Target, a DUF5615 domain-containing protein from Candidatus Roizmanbacteria: MKFLVDENIPHSLIAFFIEKNYEILDVKNSKYHQANDEELSDLSVKENYIIITFDKDFLGIKKKQKQLRCIILNLSTLDVDYLKSYLEILFKKHKNILEKNNFLIFCKRDELVVF

Starting antibody Fv: VH: EVQLVQSGAEVKKPGASVKVSCKASGYTFLRSELYWVRQAPGQGLEWIGEIIVNSGRTNFNEKFKSRATLTVDTSTSTAYLELSSLRSEDTAVYYCARYGPDNYWGQGTLVTVSS VL: DIQMTQSPSSLSASVGDRVTITCKASQNIRDRLAWFQQKPGKAPKGLIRSADSLQSGVPSRFSGSGSGTDFTLTISSLQPEDFATYYCQQYYGAYVTFGQGTKVEIK

Folding the sequences together gives this model.
């Protein structure tokens, strides 16, 4: 799986992706730094990235770009250990969704919603 | 702080290959995207291509695509440009550089191609 | 390919002058433009990214403006160390291109 990591994702959470040997594009440290959500969504579709973000505006982008693959972290905490645990469970239990050609996963504290 | 330190000057004959190194320090190499630029004597800057360090993914100026190879060695935090089938027109200073919030450049490597 | 055209190709100025360099893109590149300074025999040095964002350690007399196709680098009060060649760079989309450069010379 390849991930496009939004600029506001904490450094220690990016380390989780690296330690697990996931391929990442770290938006902040690429030529796409400060790119808007539309540019990131276009890149994601073109290059088969899954977007990881805190930005709920991707819900609206998904309506326009049906091929989008995105995980929105809408959790009440920025506790990195909690976020890591959440993602580990997500990647293990919902692998079949992550393998699809398009999806949006909206992560909440005790559940998730798939679009 | 952030540094990109390149290998020394090279003298090559037409038809040979050259491999220029770029050692990075002062930041997380695996999170970065690097690009390569050359400058012929008395001329402007010419972009050669780019590499995402984590994935090894590359993109090239069409002019160089058939002759240029970009690689990384994550164990030594070093990026490489290899240019094959050298011609006298390839005589230039070759630079590595980093994308991101601050642009950093290596000191340059003079490659001279003469018979 | 997106072509970048700088103006002027060269200029002569005195210490203390306000200097303006322009860069025009052949198509809309939003704010995906950087400015670099290069002195003879040295690597380019980043000045500005995202059209108007000053790089760390760059003096505040440098500023950038513009979006879309028309961009400007301004040096508000030219200093002796500012005599150099200046390049714009677009990084919109798959390919990167540079302007041809603007040489700023002492009068």

The site centres on the target's K28–N36 loop, flanked by a strand (E23–D26), a helical face (H11, I14, I18) and the acidic E39. Numbering is sequential along each antibody chain. All structures and effects on binding here are computed, not measured. Each mutant is built from, and compared with, the best design so far: the parent.

## Mutant 1

Problem: Heavy-chain I52, in CDR-H2, rests against target L25. Is predicted binding preserved, improved or reduced by swapping I to A at position 52?

Solution: Reduced. Alanine makes no steady contact, probably because it is too short to reach the leucine and bury its hydrophobic surface.

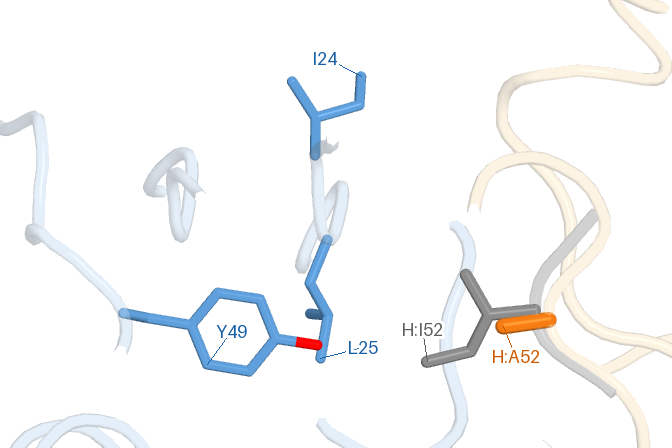
Heavy-chain I to A at position 52 near target I24, L25 and Y49, with the old side chain gray, the new one orange and target residues blue. Each close-up shows one of several predicted models, with close polar atoms joined by dashes; the text follows the consensus of the predictions, so the two can differ.

## Mutant 2

Problem: Heavy-chain E50 forms a salt bridge with target K31, which also hydrogen-bonds to the backbone of light-chain G93. Good or bad for predicted binding: E to N at position 50 with G to Q at position 93?

Solution: Very bad. Q93 keeps the backbone bond, but N50 loses contact. Removing the lysine's charge partner is the likelier cause, though neither swap is tested alone.

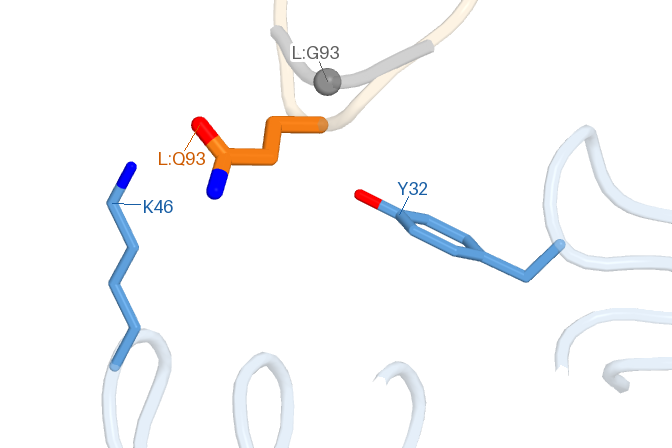
Light-chain G to Q at position 93, with target Y32 and K46.

## Mutant 3

Problem: Light-chain framework residue R49 only grazes target H33 and Q34. Would swapping R to K at position 49 improve our predicted hit?

Solution: Yes, an improvement, and this becomes the parent. K49 hydrogen-bonds to H33, suggesting that lysine's compact tip fits here better than arginine's broad one.

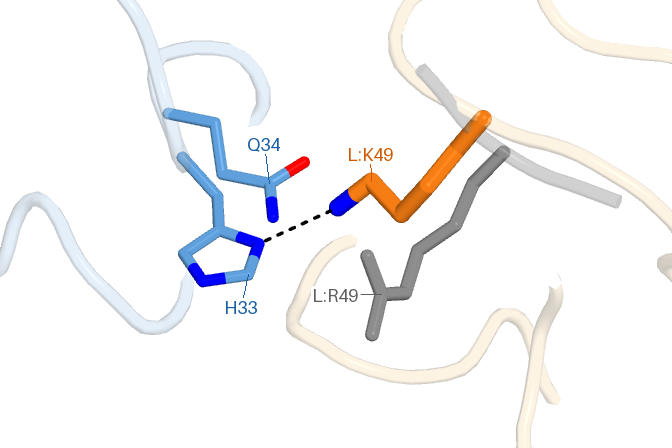
Light-chain R to K at position 49, with target H33 and Q34.

## Mutant 4

Problem: Light-chain R32, in CDR-L1, hydrogen-bonds to the target backbone at K31, H33 and Q34, lies against A35 and forms a salt bridge with E39. Does R to Y at position 32 preserve, improve or reduce modelled binding?

Solution: It reduces it sharply. Tyrosine finds no steady contact and the antibody shifts on the target. A neutral ring presumably cannot replace arginine's charge and multiple hydrogen-bond donors.

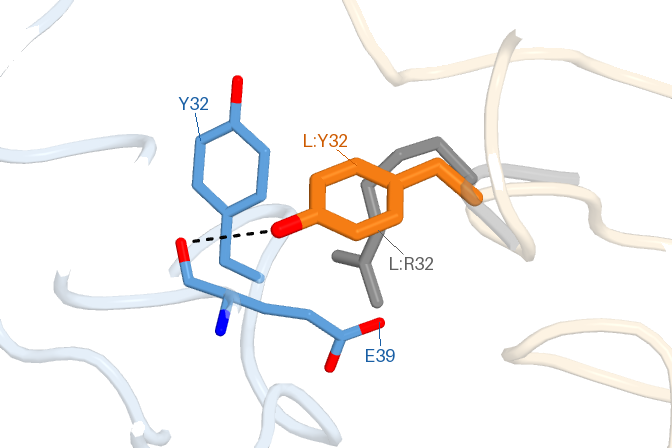
Light-chain R to Y at position 32, with the designs superimposed and target Y32 and E39 drawn.

## Mutant 5

Problem: Heavy-chain P101 sits against target K28 and H33, while light-chain S53 brushes Q34. Are P to D at position 101 and S to E at position 53 together good or bad for expected binding?

Solution: Bad. E53 gains a hydrogen bond to Q34, but D101 touches only K28, and light-chain K49 and R32 each lose a hydrogen bond. Either new acid might disturb the fit around the target loop.

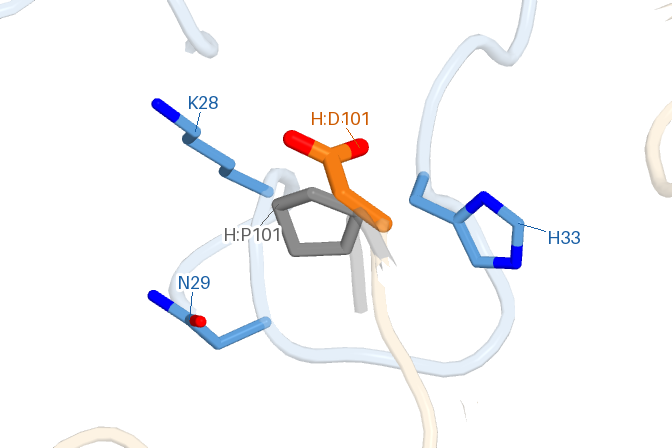
Heavy-chain P to D at position 101, with target K28, N29 and H33.

## Mutant 6

Problem: Heavy-chain E33, in CDR-H1, pairs backbone to backbone with target N29, touches S30 and hydrogen-bonds to the K31 backbone. Would E to Q at position 33 improve on the parent's predicted binding?

Solution: Yes, and the swap carries forward. Q33 keeps those contacts and also leans on K31. A neutral amide may be easier to bury than a charged acid while still offering hydrogen bonds.

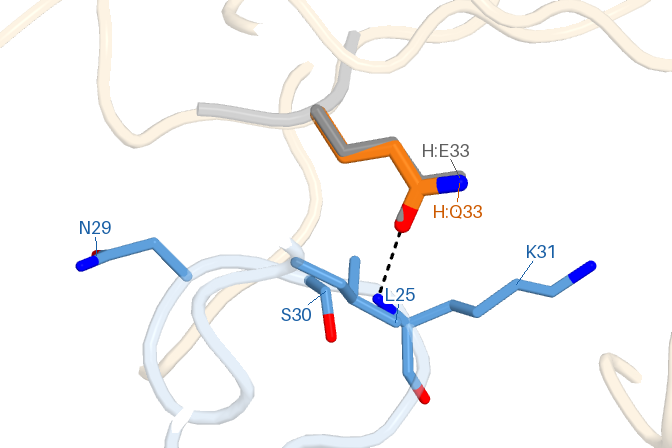
Heavy-chain E to Q at position 33, with target L25, N29, S30 and K31.

## Mutant 7

Problem: Light-chain R32 links the target's loop backbone to E39. Is predicted binding preserved, improved or reduced following R to G at position 32?

Solution: Greatly reduced, with no reliable bound arrangement to inspect. Since both a large ring and no side chain fare poorly, arginine's particular chemistry seems to matter.

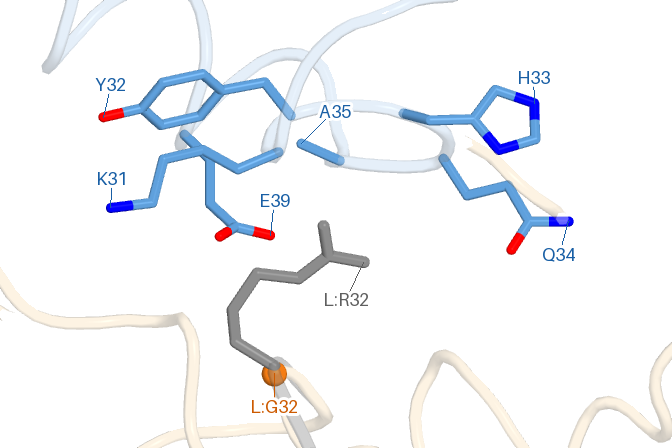
Light-chain R to G at position 32, with the designs superimposed and target K31–A35 and E39 drawn.

## Mutant 8

Problem: Light-chain Y91, in CDR-L3, lies against target K31. Good or bad for modelled binding: Y to L at position 91?

Solution: Neither, so the parent stays. Leucine hardly reaches K31 and light-chain G93 loses its bond to that residue, suggesting these contacts are dispensable here.

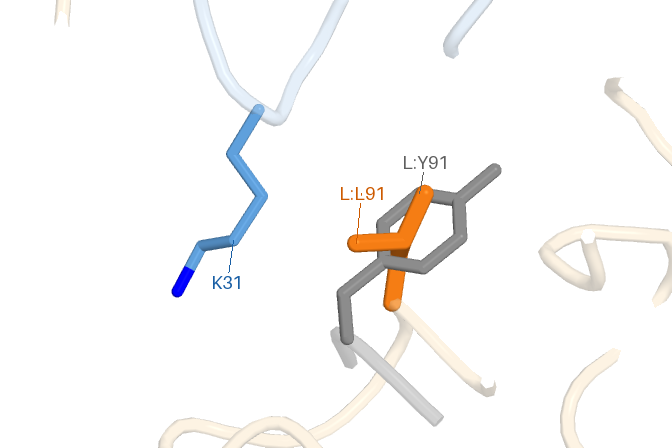
Light-chain Y to L at position 91, with target K31.

## Mutant 9

Problem: Heavy-chain R31 hydrogen-bonds to target H11, touches I14 and forms a salt bridge with D26; light-chain G93 bonds to K31 through its backbone. Would R to Y at position 31 with G to K at position 93 improve our predicted hit?

Solution: Yes, and both swaps join the parent. Y31 gives up the polar bonds but spreads across H11, I14, I18 and D26. K93 keeps the backbone bond, and light-chain S53 gains a hydrogen bond to Q34. An aromatic ring plausibly suits the helix's hydrophobic face, but the credit cannot be divided between the swaps.

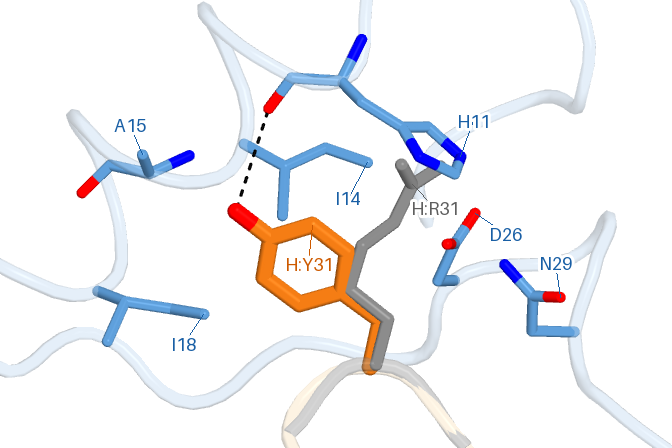
Heavy-chain R to Y at position 31, with target H11, I14, I18 and D26.

## Mutant 10

Problem: Heavy-chain R57 forms a salt bridge with target E23 beside the like-charged K2, and light-chain R32 contacts the loop and E39. Is expected binding preserved, improved or reduced by R to P at position 57 with R to G at position 32?

Solution: Heavily reduced. Neither new residue holds a contact, and light-chain K49 and S53 lose hydrogen bonds. Glycine at 32 is already damaging alone, so we learn little about proline at 57.

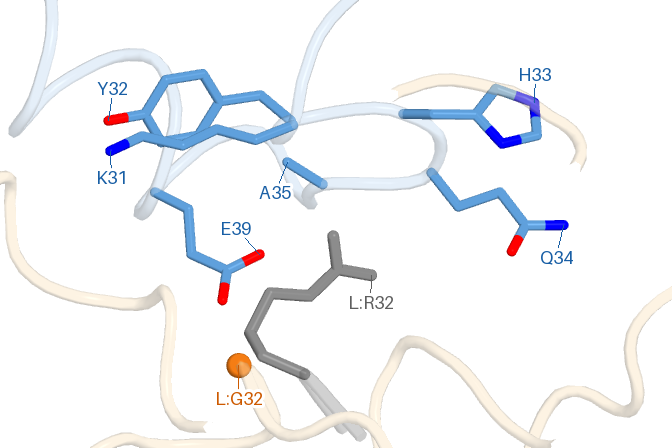
Light-chain R to G at position 32, with target K31–A35 and E39.

## Mutant 11

Problem: Heavy-chain G100, in CDR-H3, skims target K28, N29, S30 and H33. Is G to Q at position 100 good or bad for predicted binding?

Solution: Bad. Glutamine presses against the loop and hydrogen-bonds to H33, but neighbouring heavy-chain Y99 and P101 lose touch with target S30 and K28, respectively. The added bulk may wedge the loops apart.

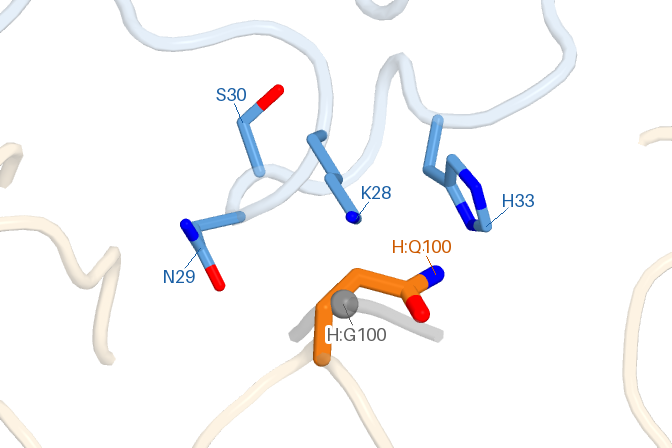
Heavy-chain G to Q at position 100, with target K28, N29, S30 and H33.

## Mutant 12

Problem: Heavy-chain Q33 touches target S30 and hydrogen-bonds to the backbone at N29 and K31. Would Q to F at position 33 improve the parent's modelled binding?

Solution: No, a setback. Phenylalanine contacts L25, S30 and K31, but both hydrogen bonds disappear. Hydrophobic contact apparently does not repay their loss.

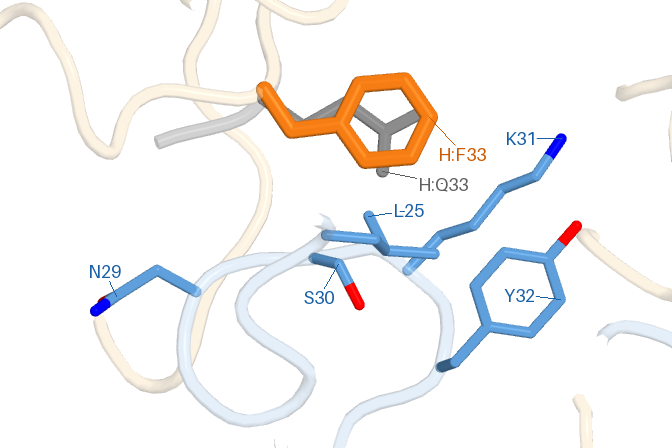
Heavy-chain Q to F at position 33, with target L25 and N29–Y32.

## Mutant 13

Problem: Heavy-chain G100 lightly touches the target loop, and light-chain S53 hydrogen-bonds to Q34. Do G to N at position 100 and S to H at position 53 preserve, improve or reduce predicted binding?

Solution: They reduce it. N100 bonds to the target's S30 backbone, but heavy-chain Y99 loses S30 and light-chain H53 makes no steady contact. Crowding at 100, the lost Q34 bond, or both could be responsible.

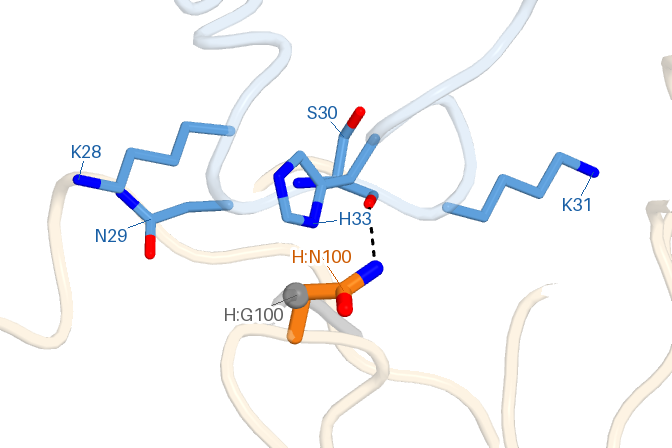
Heavy-chain G to N at position 100, with target K28–K31 and H33.

## Mutant 14

Problem: Heavy-chain S32 grazes target N29, and heavy-chain G100 skims the same loop. Good or bad for computed binding: S to N at position 32 with G to Y at position 100?

Solution: Very bad. N32 still only grazes N29. Y100 meets K28, N29 and H33, while heavy-chain Y99 and P101 again lose contacts. Crowding at 100 would fit all three replacements there, though N32 may contribute.

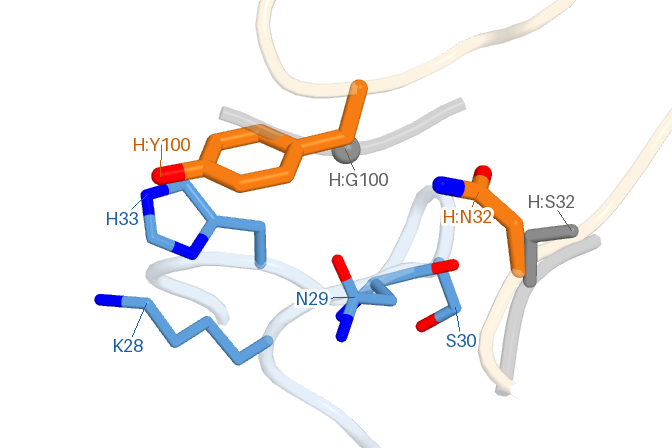
Heavy-chain G to Y at position 100 and S to N at position 32, with target K28, N29, S30 and H33.

## Mutant 15

Problem: Heavy-chain S32 makes only glancing contact with target N29. Would S to F at position 32 improve our predicted hit?

Solution: No, it's a lateral change, and the parent stays. The ring settles against N29 while a few contacts elsewhere fade, so gains and losses may cancel.

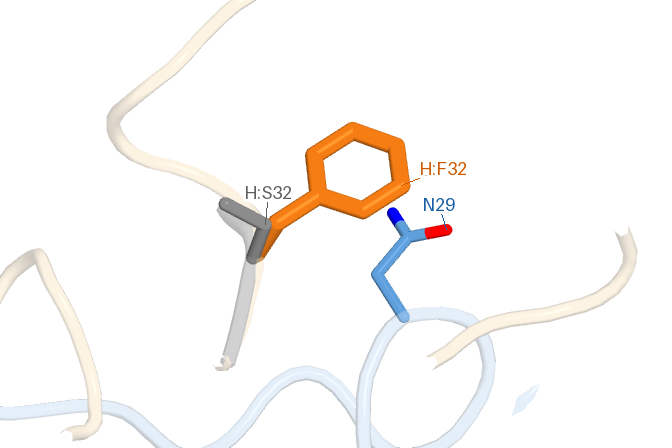
Heavy-chain S to F at position 32, with target N29.

## What the target wants

The best design is mutant 9, carrying heavy-chain Y31 and Q33 and light-chain K49 and K93. Its interface is confidently modelled, and it is predicted to bind far better than the start.

Final sequence: VH: EVQLVQSGAEVKKPGASVKVSCKASGYTFLYSQLYWVRQAPGQGLEWIGEIIVNSGRTNFNEKFKSRATLTVDTSTSTAYLELSSLRSEDTAVYYCARYGPDNYWGQGTLVTVSS VL: DIQMTQSPSSLSASVGDRVTITCKASQNIRDRLAWFQQKPGKAPKGLIKSADSLQSGVPSRFSGSGSGTDFTLTISSLQPEDFATYYCQQYYKAYVTFGQGTKVEIK

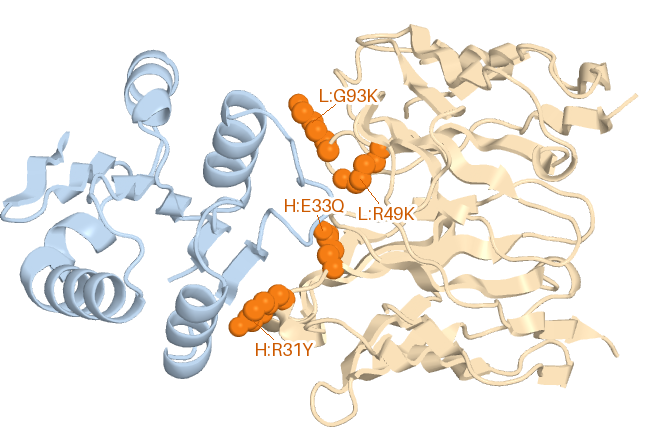
The final complex, with the target pale blue, the antibody pale orange and side chains that differ from the start as orange spheres.

The predictions favor a polar grip on the target's central loop: light-chain R32 for its backbone and E39, light-chain K49 for H33, a neutral amide at heavy-chain 33, and probably an acid at heavy-chain 50 for K31. Beside the loop, they favor hydrophobic contact from heavy-chain I52 to target L25 and, less certainly, from heavy-chain Y31 to the helix. Light-chain 91 tolerates leucine, and heavy-chain 32 tolerates phenylalanine.

They argue against replacing light-chain R32, shortening heavy-chain I52, putting a hydrophobic ring at heavy-chain 33, or adding a side chain at heavy-chain G100, where new contacts appear to cost existing ones.